# A nanobody against a Micrococcaceae nucleotidyltransferase domain

A tyrosine projects from a helix of the target, a nucleotidyltransferase domain-containing protein from Micrococcaceae. Around it lie a short strand and several acidic side chains, which together form the site this nanobody faces. Every structure and every effect on binding described here is computed, not measured.

The target sequence, possibly one domain of the protein: MGSPKWREQPIQVTLFGSAARREMRHDSDIDLLFIVADGVGDQLYEAISDLAIDAYRLTGNDVRPMVYEVAEVHPAPIFDSIGREGVHIFGDSHWLSRQLNALTTPSLMPT

The starting nanobody: QVQLVESGGGLVQPGGSLRLSCVASGFTLSDYRINWFRQAPGKEREFVAGVIAITGRPYYADSVKGRFTVSRDDAKNTVYLQMNSLKPEDTGVYYCKRWDNNYGLILWGQGTQVTVSS

Computed backbone of the complex, before any changes:
């Protein structure tokens, strides 16, 4: 097992917004998407909060740690934007796109 | 002054029902994902159910699917947890939780006790 705070890990972490587009200004927010399992424990949320604080100390920019549980993921313009211009940070870099495809495309696979 | 306040807990026999309320003050509840957690003595808090922001679609832990129902009343700024077919294993303090994406902050309620015992 890893560190107690990261016993549960995000499924996917992706940078988006102006930082991902290389349009950062000194007062821009840093937008991070975290996809997490449904019912993930409080320690993961605390670790994400601590990471946002640490990133602020490192960069001087406010960090918005946007956490979505799997059940919340649905077709929406924000996820389309992330899919086009997001920068992969951690985990499964294709989870979001696969999930969105599964939600909008009926399964044709046998079983 | 933002807060969440749970209510509706109590003592109930196995197979019985309870309805919990989580009332939000100081913010618009529908702007946030709201989760229900529970904690039995000596155990960690465990996820029970959630309602996503805006649309209010519910989702559940496997252990409660088919027995529990989450709903949200935007006019009353309240989330409900309807608990049916209660089991002794459902005993614990029930909390609602909000996560604030803008600041990475968790808001917990104070909890309401649910006891399922014959």
């Amino acid at each position: 097992m890893g560190s107690p705070k990261w016993r549960e890990q995000p499924i996917q972490v992706t940078l988006f917004g102006s930082a991902a587009r290389r349009e950062m200004r000194h007062d821009s927010d840093i937008d991070l998407l975290f996809i997490v399992a449904d019912g993930v424990g409080d320690q993961l949320y605390e670790a994400i909060s601590d990471l946002a604080i640490d990133a602020y100390r490192l960069t001087g920019n406010d960090v918005r740690p946007m956490v979505y549980e799997v059940a919340e993921v649905h077709p929406a313009p924000i996820f389309d934007s992330i899919g086009r211009e997001g920068v992969h940070i951690f985990g499964d870099s294709h989870w979001l796109s696969r999930q969105l495809n599964a939600l909008t495309t009926p399964s044709l696979m046998p079983t | 002054q933002v807060q969440l306040v749970e209510s509706g807990g109590g003592l109930v026999q196995p197979g019985g029902s309870l309805r919990l309320s989580c009332v939000a003050s100081g913010f618009t509840l529908s702007d946030y994902r709201i989760n229900w957690f529970r904690q039995a003595p000596g155990k960690e808090r465990e996820f029970v159910a959630g309602v996503i922001a805006i649309t209010g679609r519910p989702y559940y832990a496997d252990s409660v699917k088919g027995r529990f129902t989450v709903s949200r009343d935007d006019a009353k700024n309240t989330v409900y947890l309807q608990m049916n077919s209660l089991k002794p294993e459902d005993t614990g303090v029930y909390y609602c939780k909000r996560w604030d994406n803008n600041y990475g902050l968790i808001l917990w309620g104070q909890g309401t006790q649910v006891t399922v015992s014959s």

Numbering runs sequentially along each chain, without an antibody scheme. Each round edits the best nanobody so far, called the reference, and is compared with it.

## CDR1

What happens with glycine in place of Asp31? This binder aspartate has no lasting contact with the target. The modelled interface deteriorates sharply, and no reliable binding pose emerges. Contacts do not explain this, though glycine may loosen the loop.

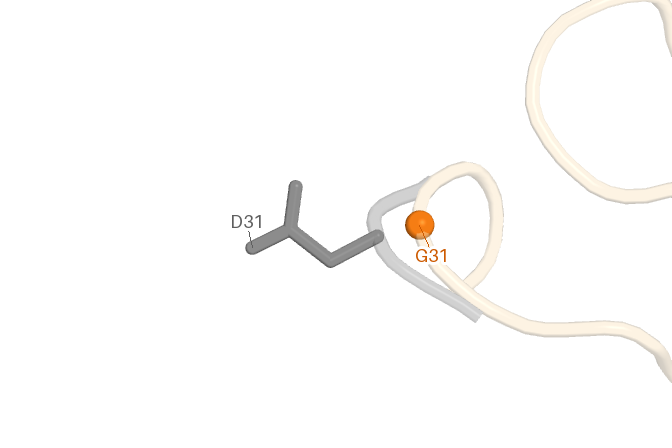
Glycine in place of Asp31, with no target residue near enough to draw; close-ups show old side chains in gray, new ones in orange and target residues in blue. These views use one predicted model apiece and draw its polar contacts as dashes; the text follows the consensus of the predictions, so the two can differ.

What about glycine in place of Arg33, together with serine in place of Asn35? Arg33 hydrogen-bonds to the target's Tyr45 and Val67 backbone and forms salt bridges with its Glu69 and Glu72, while Asn35 hydrogen-bonds to Glu69. The pair is computed to be very unfavorable, leaving the placement uncertain. The shorter residues probably cannot sustain this polar network, but their separate effects are unknown.

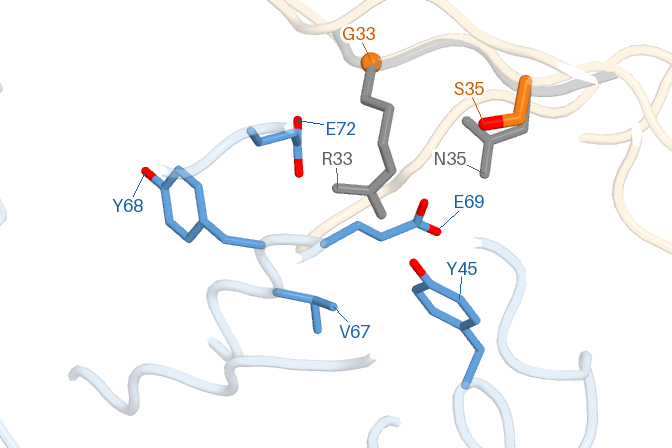
Glycine in place of Arg33 and serine in place of Asn35, near the target's Tyr45, Val67, Glu69 and Glu72.

## CDR3 and the target's helix

How does leucine fare in place of Lys97? The lysine only grazes the target's Tyr45. The modelled interface deteriorates badly, with no dependable pose. Even with so little contact, a positive charge may matter beside this acidic surface.

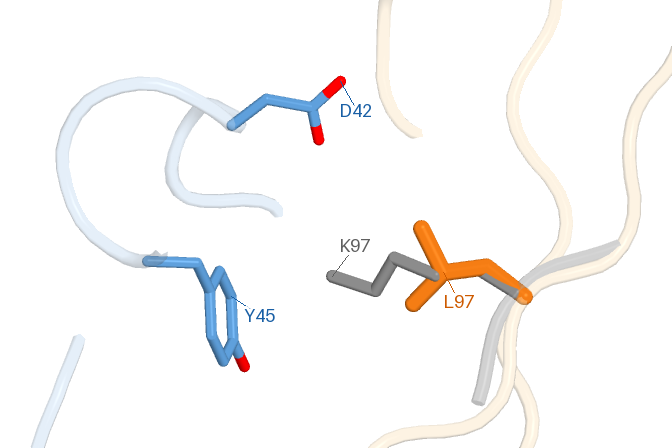
Leucine in place of Lys97, near the target's Asp42 and Tyr45.

What follows from arginine in place of Lys97 and leucine in place of Ile106? Lys97 brushes the target's Tyr45, and Ile106 rests against its Tyr45 and Glu46. The modelled interface improves, and this design becomes the reference. Arg97 lies against Tyr45 and forms a salt bridge with Glu69. Leu106 keeps only the Tyr45 contact, and the binder's Trp99 loses a hydrogen bond to the target's Pro65 backbone. Arginine's longer reach is a plausible reason, though this round cannot divide the credit.

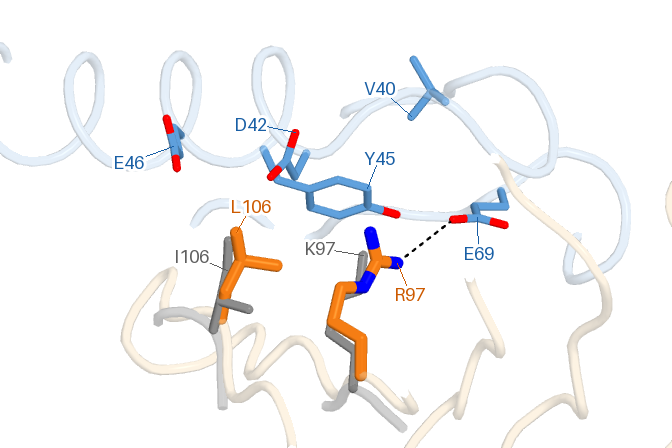
Arginine in place of Lys97 and leucine in place of Ile106, with the target's Asp42, Tyr45, Glu46 and Glu69.

What does methionine in place of Trp99 do, alongside glutamine in place of Gly104? Trp99 lies across the target's Tyr45, Ile48, Ser49, Pro65 and Val67, and the Gly104 backbone hydrogen-bonds to Ser49. These edits are computed to be strongly unfavorable, and the model cannot place the nanobody with confidence. Losing the broad aromatic ring may be responsible, but the glutamine could also contribute.

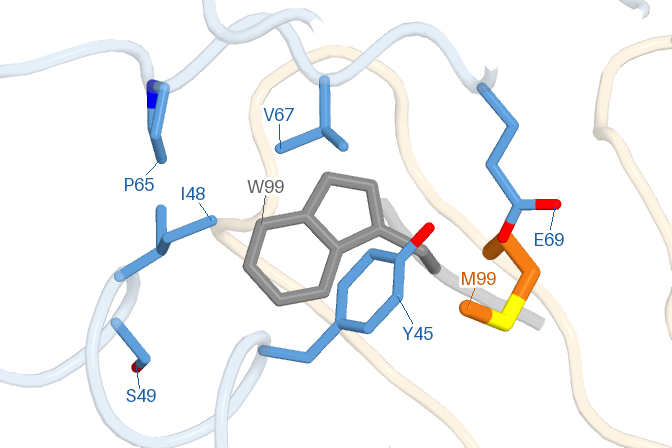
Methionine in place of Trp99, with the target's Tyr45, Ile48, Ser49, Pro65 and Val67.

## CDR2 and CDR3 along the strand and acidic patch

What comes of serine in place of Thr55 with lysine in place of Arg97? Thr55, in CDR2, makes no regular target contact, whereas Arg97 meets the target's Tyr45 and Glu69. The modelled interface deteriorates steeply and has no trustworthy pose. A weakened link to Glu69 is a possible cause, although the serine cannot be ruled out.

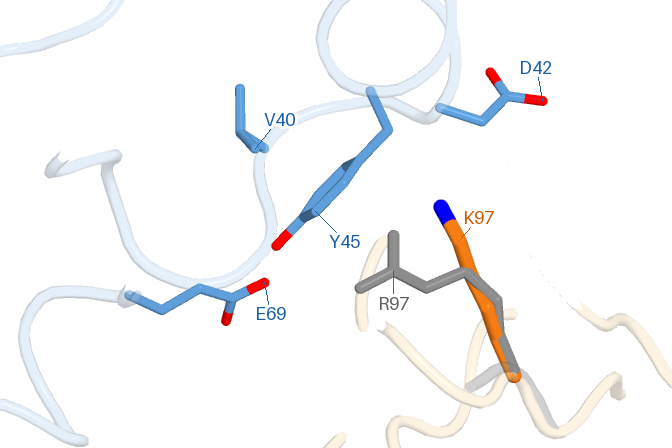
Lysine in place of Arg97, near the target's Val40, Asp42, Tyr45 and Glu69.

How does the design respond to tryptophan in place of Arg57 and arginine in place of Asn101? Arg57 hydrogen-bonds to the backbone of the target's Ala71. Asn101 touches the target's Met66 and hydrogen-bonds to its Val67 backbone. The combination is computed to be highly unfavorable, with no settled pose. Either edit could disrupt a bond to the target's main chain.

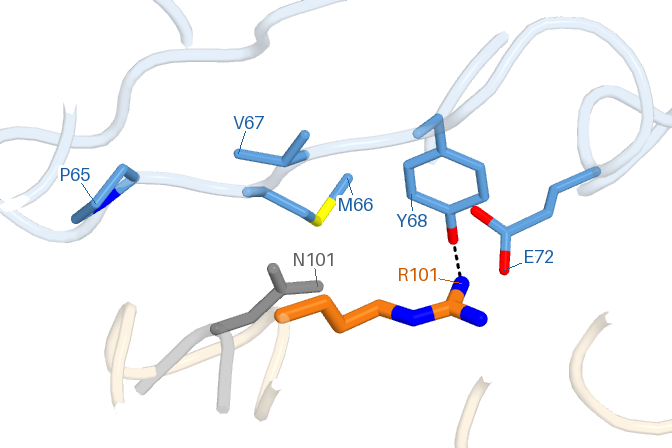
Arginine in place of Asn101, with the target's Pro65, Met66, Val67 and Tyr68.

What is the effect of isoleucine in place of Arg97? The arginine leans on the target's Tyr45 and pairs with its Glu69. Here the modelled interface deteriorates greatly, and no credible pose is found. Like leucine earlier, isoleucine offers neither charge nor hydrogen bonds to the nearby acid, which probably explains the loss.

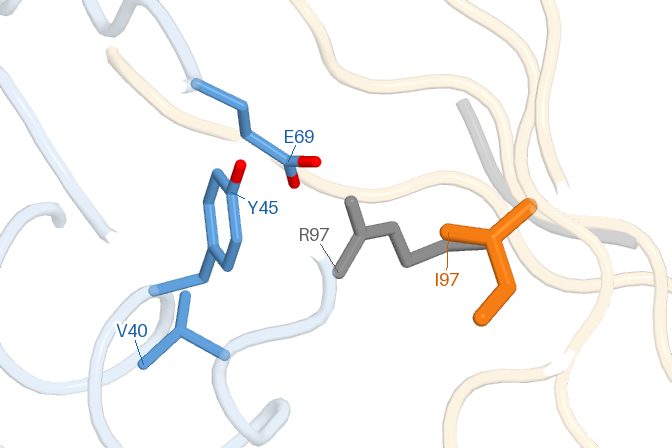
Isoleucine in place of Arg97, near the target's Val40, Tyr45 and Glu69.

What about alanine in place of Ile52? This CDR2 isoleucine sits against the target's Glu72. The edit is computed to be favorable and joins the reference. The binder's Ala52 still touches Glu72, while its Phe37, Phe47 and Tyr59 gain contacts with the target's Gly39, Asp38 and Glu72, respectively. Meanwhile Arg33 loses its salt bridge to Glu69, and Trp99 leaves the target's Ile48 and Pro65. The smaller side chain seems to let the nanobody settle a little differently.

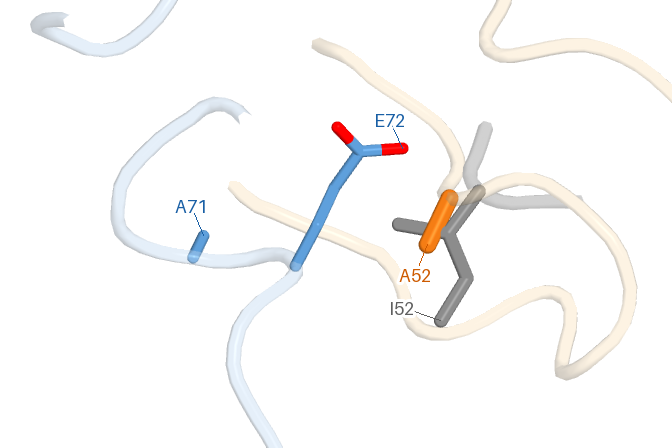
Alanine in place of Ile52, beside the target's Ala71 and Glu72.

How does lysine in place of Arg97 fare alone? In this reference, the arginine forms salt bridges with the target's Asp42 and Glu69, hydrogen-bonds to its Val40 backbone and rests on Tyr45. The modelled interface deteriorates severely, leaving no convincing pose. Lysine serves in the starting design, but here charge alone appears insufficient. Arginine's broad guanidinium group can probably bridge partners that a single amine cannot.

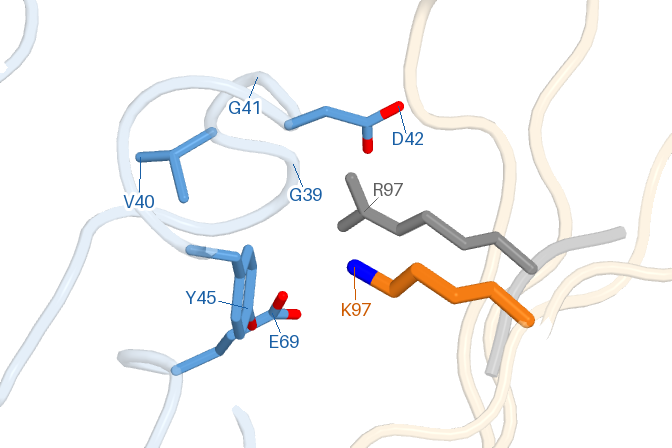
Lysine in place of Arg97, with the target's Val40, Asp42, Tyr45 and Glu69.

What happens with isoleucine in place of Asn101 and methionine in place of Leu106? Asn101 meets the target's Met66 and Val67 backbone, and Leu106 lies against its Asp42 and Tyr45. Together the edits are computed to be very unfavorable, and the pose becomes uncertain. Isoleucine's side chain cannot hydrogen-bond to the strand, but methionine may also fit poorly against the helix.

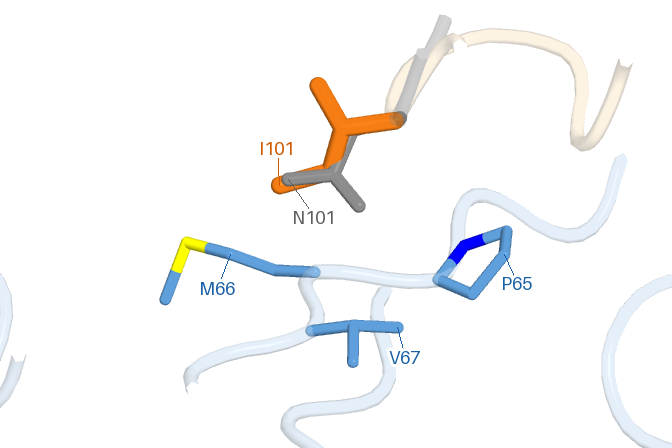
Isoleucine in place of Asn101, beside the target's Pro65, Met66 and Val67.

And arginine in place of Asn101, on its own? The asparagine again starts out touching the target's Met66 and bonded to its Val67 backbone. The modelled interface is essentially unchanged, so the reference keeps Asn101. Arg101 hydrogen-bonds to the target's Pro65 backbone instead, but approaches the like charge of its Arg64, and these effects may cancel. This casts suspicion on Trp57 in the earlier pairing, although the reference has since changed.

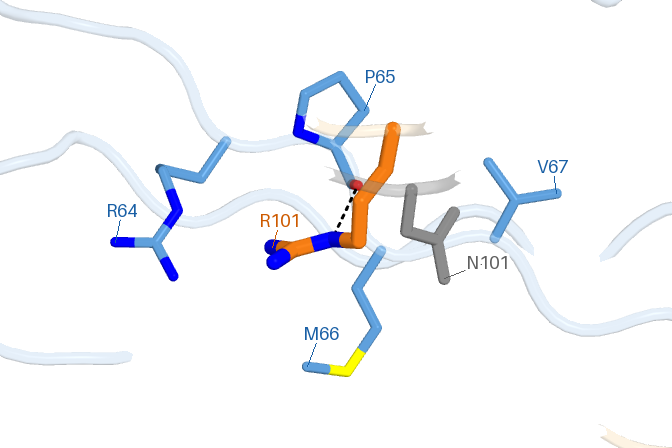
Arginine in place of Asn101, with the target's Arg64, Pro65, Met66 and Val67.

What does arginine do in place of the binder's Ala52? The alanine touches the target's Glu72. A large deterioration of the modelled interface follows, without a reliable pose. Although the charges are complementary, space seems to matter more, consistent with alanine also outperforming isoleucine.

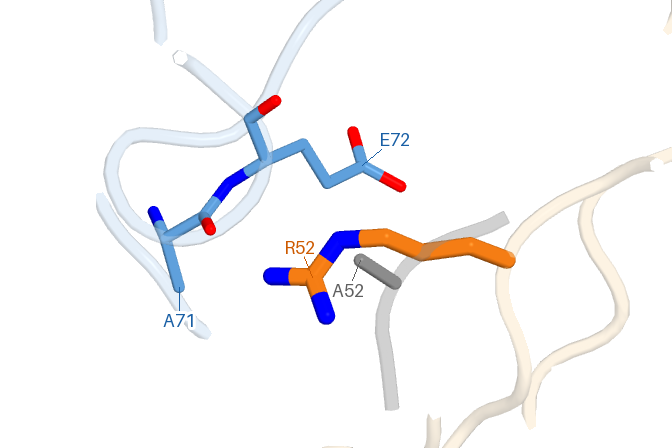
Arginine in place of the binder's Ala52, beside the target's Ala71 and Glu72.

## Across the binding loops

What results from leucine in place of Asn35? This CDR1 asparagine hydrogen-bonds to the target's Glu69. The edit is computed to be strongly unfavorable. Leu35 makes no lasting target contact, and the binder's Phe37, Ala52 and Arg97 lose their contacts with the target's Gly39, Glu72 and Val40, respectively. Removing a polar partner of Glu69 apparently unsettles the surrounding fit.

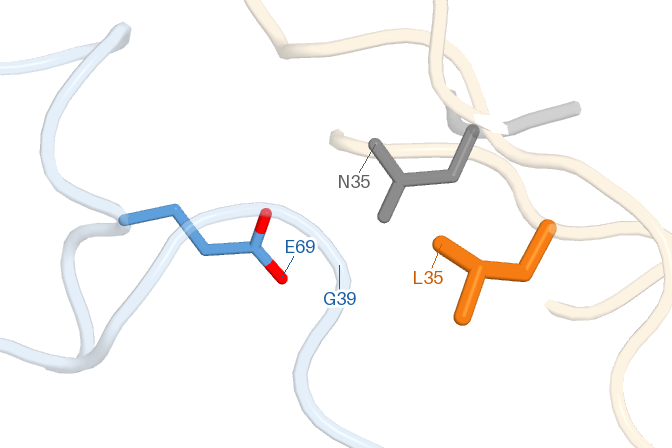
Leucine in place of Asn35, near the target's Gly39 and Glu69.

How about alanine in place of Leu105? This CDR3 leucine has no consistent contact with the target. The modelled interface deteriorates, though more moderately than with the other losing edits. Ala105 makes no such contact either, so contacts offer no explanation. The leucine may help support its own loop.

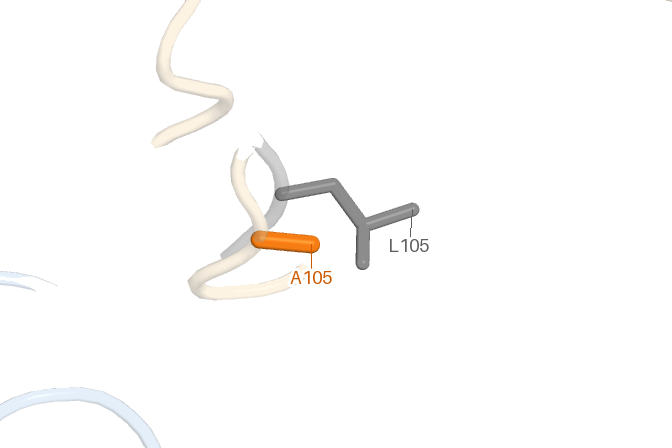
Alanine in place of Leu105, with no target residue close enough to draw.

What changes with histidine in place of Ala53? The backbone of this CDR2 alanine hydrogen-bonds to the target's Glu72. The modelled interface deteriorates greatly, even though that bond survives. The binder's Phe37 moves from the target's Gly39 to Asp42, and its Ile54 and Arg57 gain packing against the target's His74 and Ala71. Its Phe47 and Tyr59 lose their contacts with Asp38 and Glu72. The bulkier ring may partly undo the seating that came with alanine at position 52.

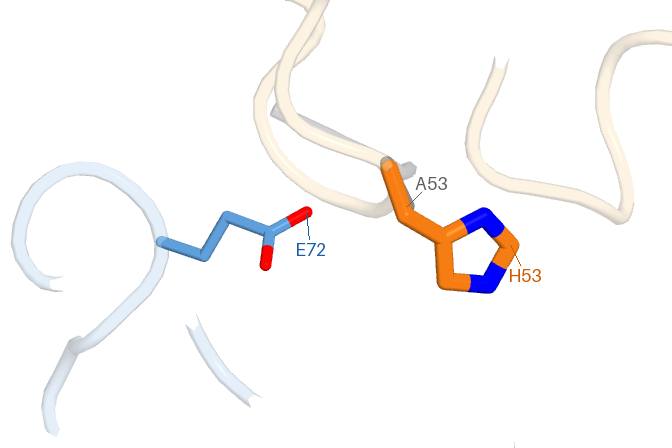
Histidine in place of Ala53, beside the target's Glu72.

What does methionine do in place of Gly104? This CDR3 glycine hydrogen-bonds through its backbone to the target's Ser49. The modelled interface improves, and the edit enters the reference. Met104 gives up the hydrogen bond and nestles against the target's Ser49, Ala52 and Pro65. Its flexible, nonpolar side chain probably covers surface that glycine leaves open. The earlier glutamine came with the loss of Trp99, so it says little about this position alone.

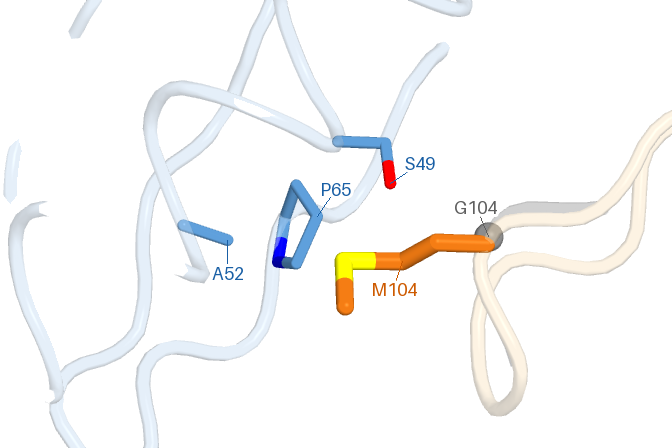
Methionine in place of Gly104, with the target's Ser49, Ala52 and Pro65.

## The whole interface

The best design overall carries Ala52, Arg97, Met104 and Leu106. Its modelled interface is greatly improved over the start and is predicted with confidence.

Its sequence: QVQLVESGGGLVQPGGSLRLSCVASGFTLSDYRINWFRQAPGKEREFVAGVAAITGRPYYADSVKGRFTVSRDDAKNTVYLQMNSLKPEDTGVYYCRRWDNNYMLLLWGQGTQVTVSS

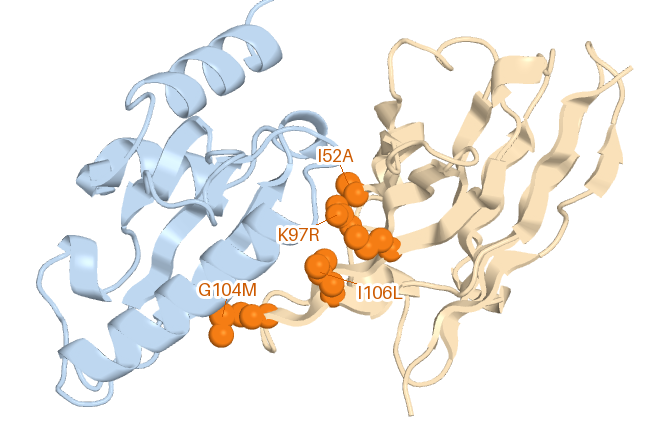
The final complex, with the target in pale blue, the binder in pale orange and side chains that differ from the start as orange spheres.

The predictions favor a binder that meets the target's acids with well-placed polar groups. That means arginine at binder position 97 for Asp42 and Glu69, and asparagine at 35 for Glu69. The binder's Arg33, tested only in a pair, links the target's Tyr45, Val67 and Glu72.

Against the target's helix and strand, the favored design uses nonpolar bulk: Trp99 and Leu106 on Tyr45, and Met104 over Ser49, Ala52 and Pro65. Binder position 101 accepts asparagine or arginine, both able to hydrogen-bond to the strand's backbone. Near the target's Glu72, the predictions prefer small residues at binder positions 52 and 53, and the framework's Phe37 and Phe47 then rest on the target's Asp38 and Gly39 loop.

The predictions argue against bulk at 52 or 53, nonpolar residues at 35 or 97, and lysine as a stand-in for Arg97. They also discourage trimming the binder's Asp31 or Leu105, which seem to matter without steadily touching the target.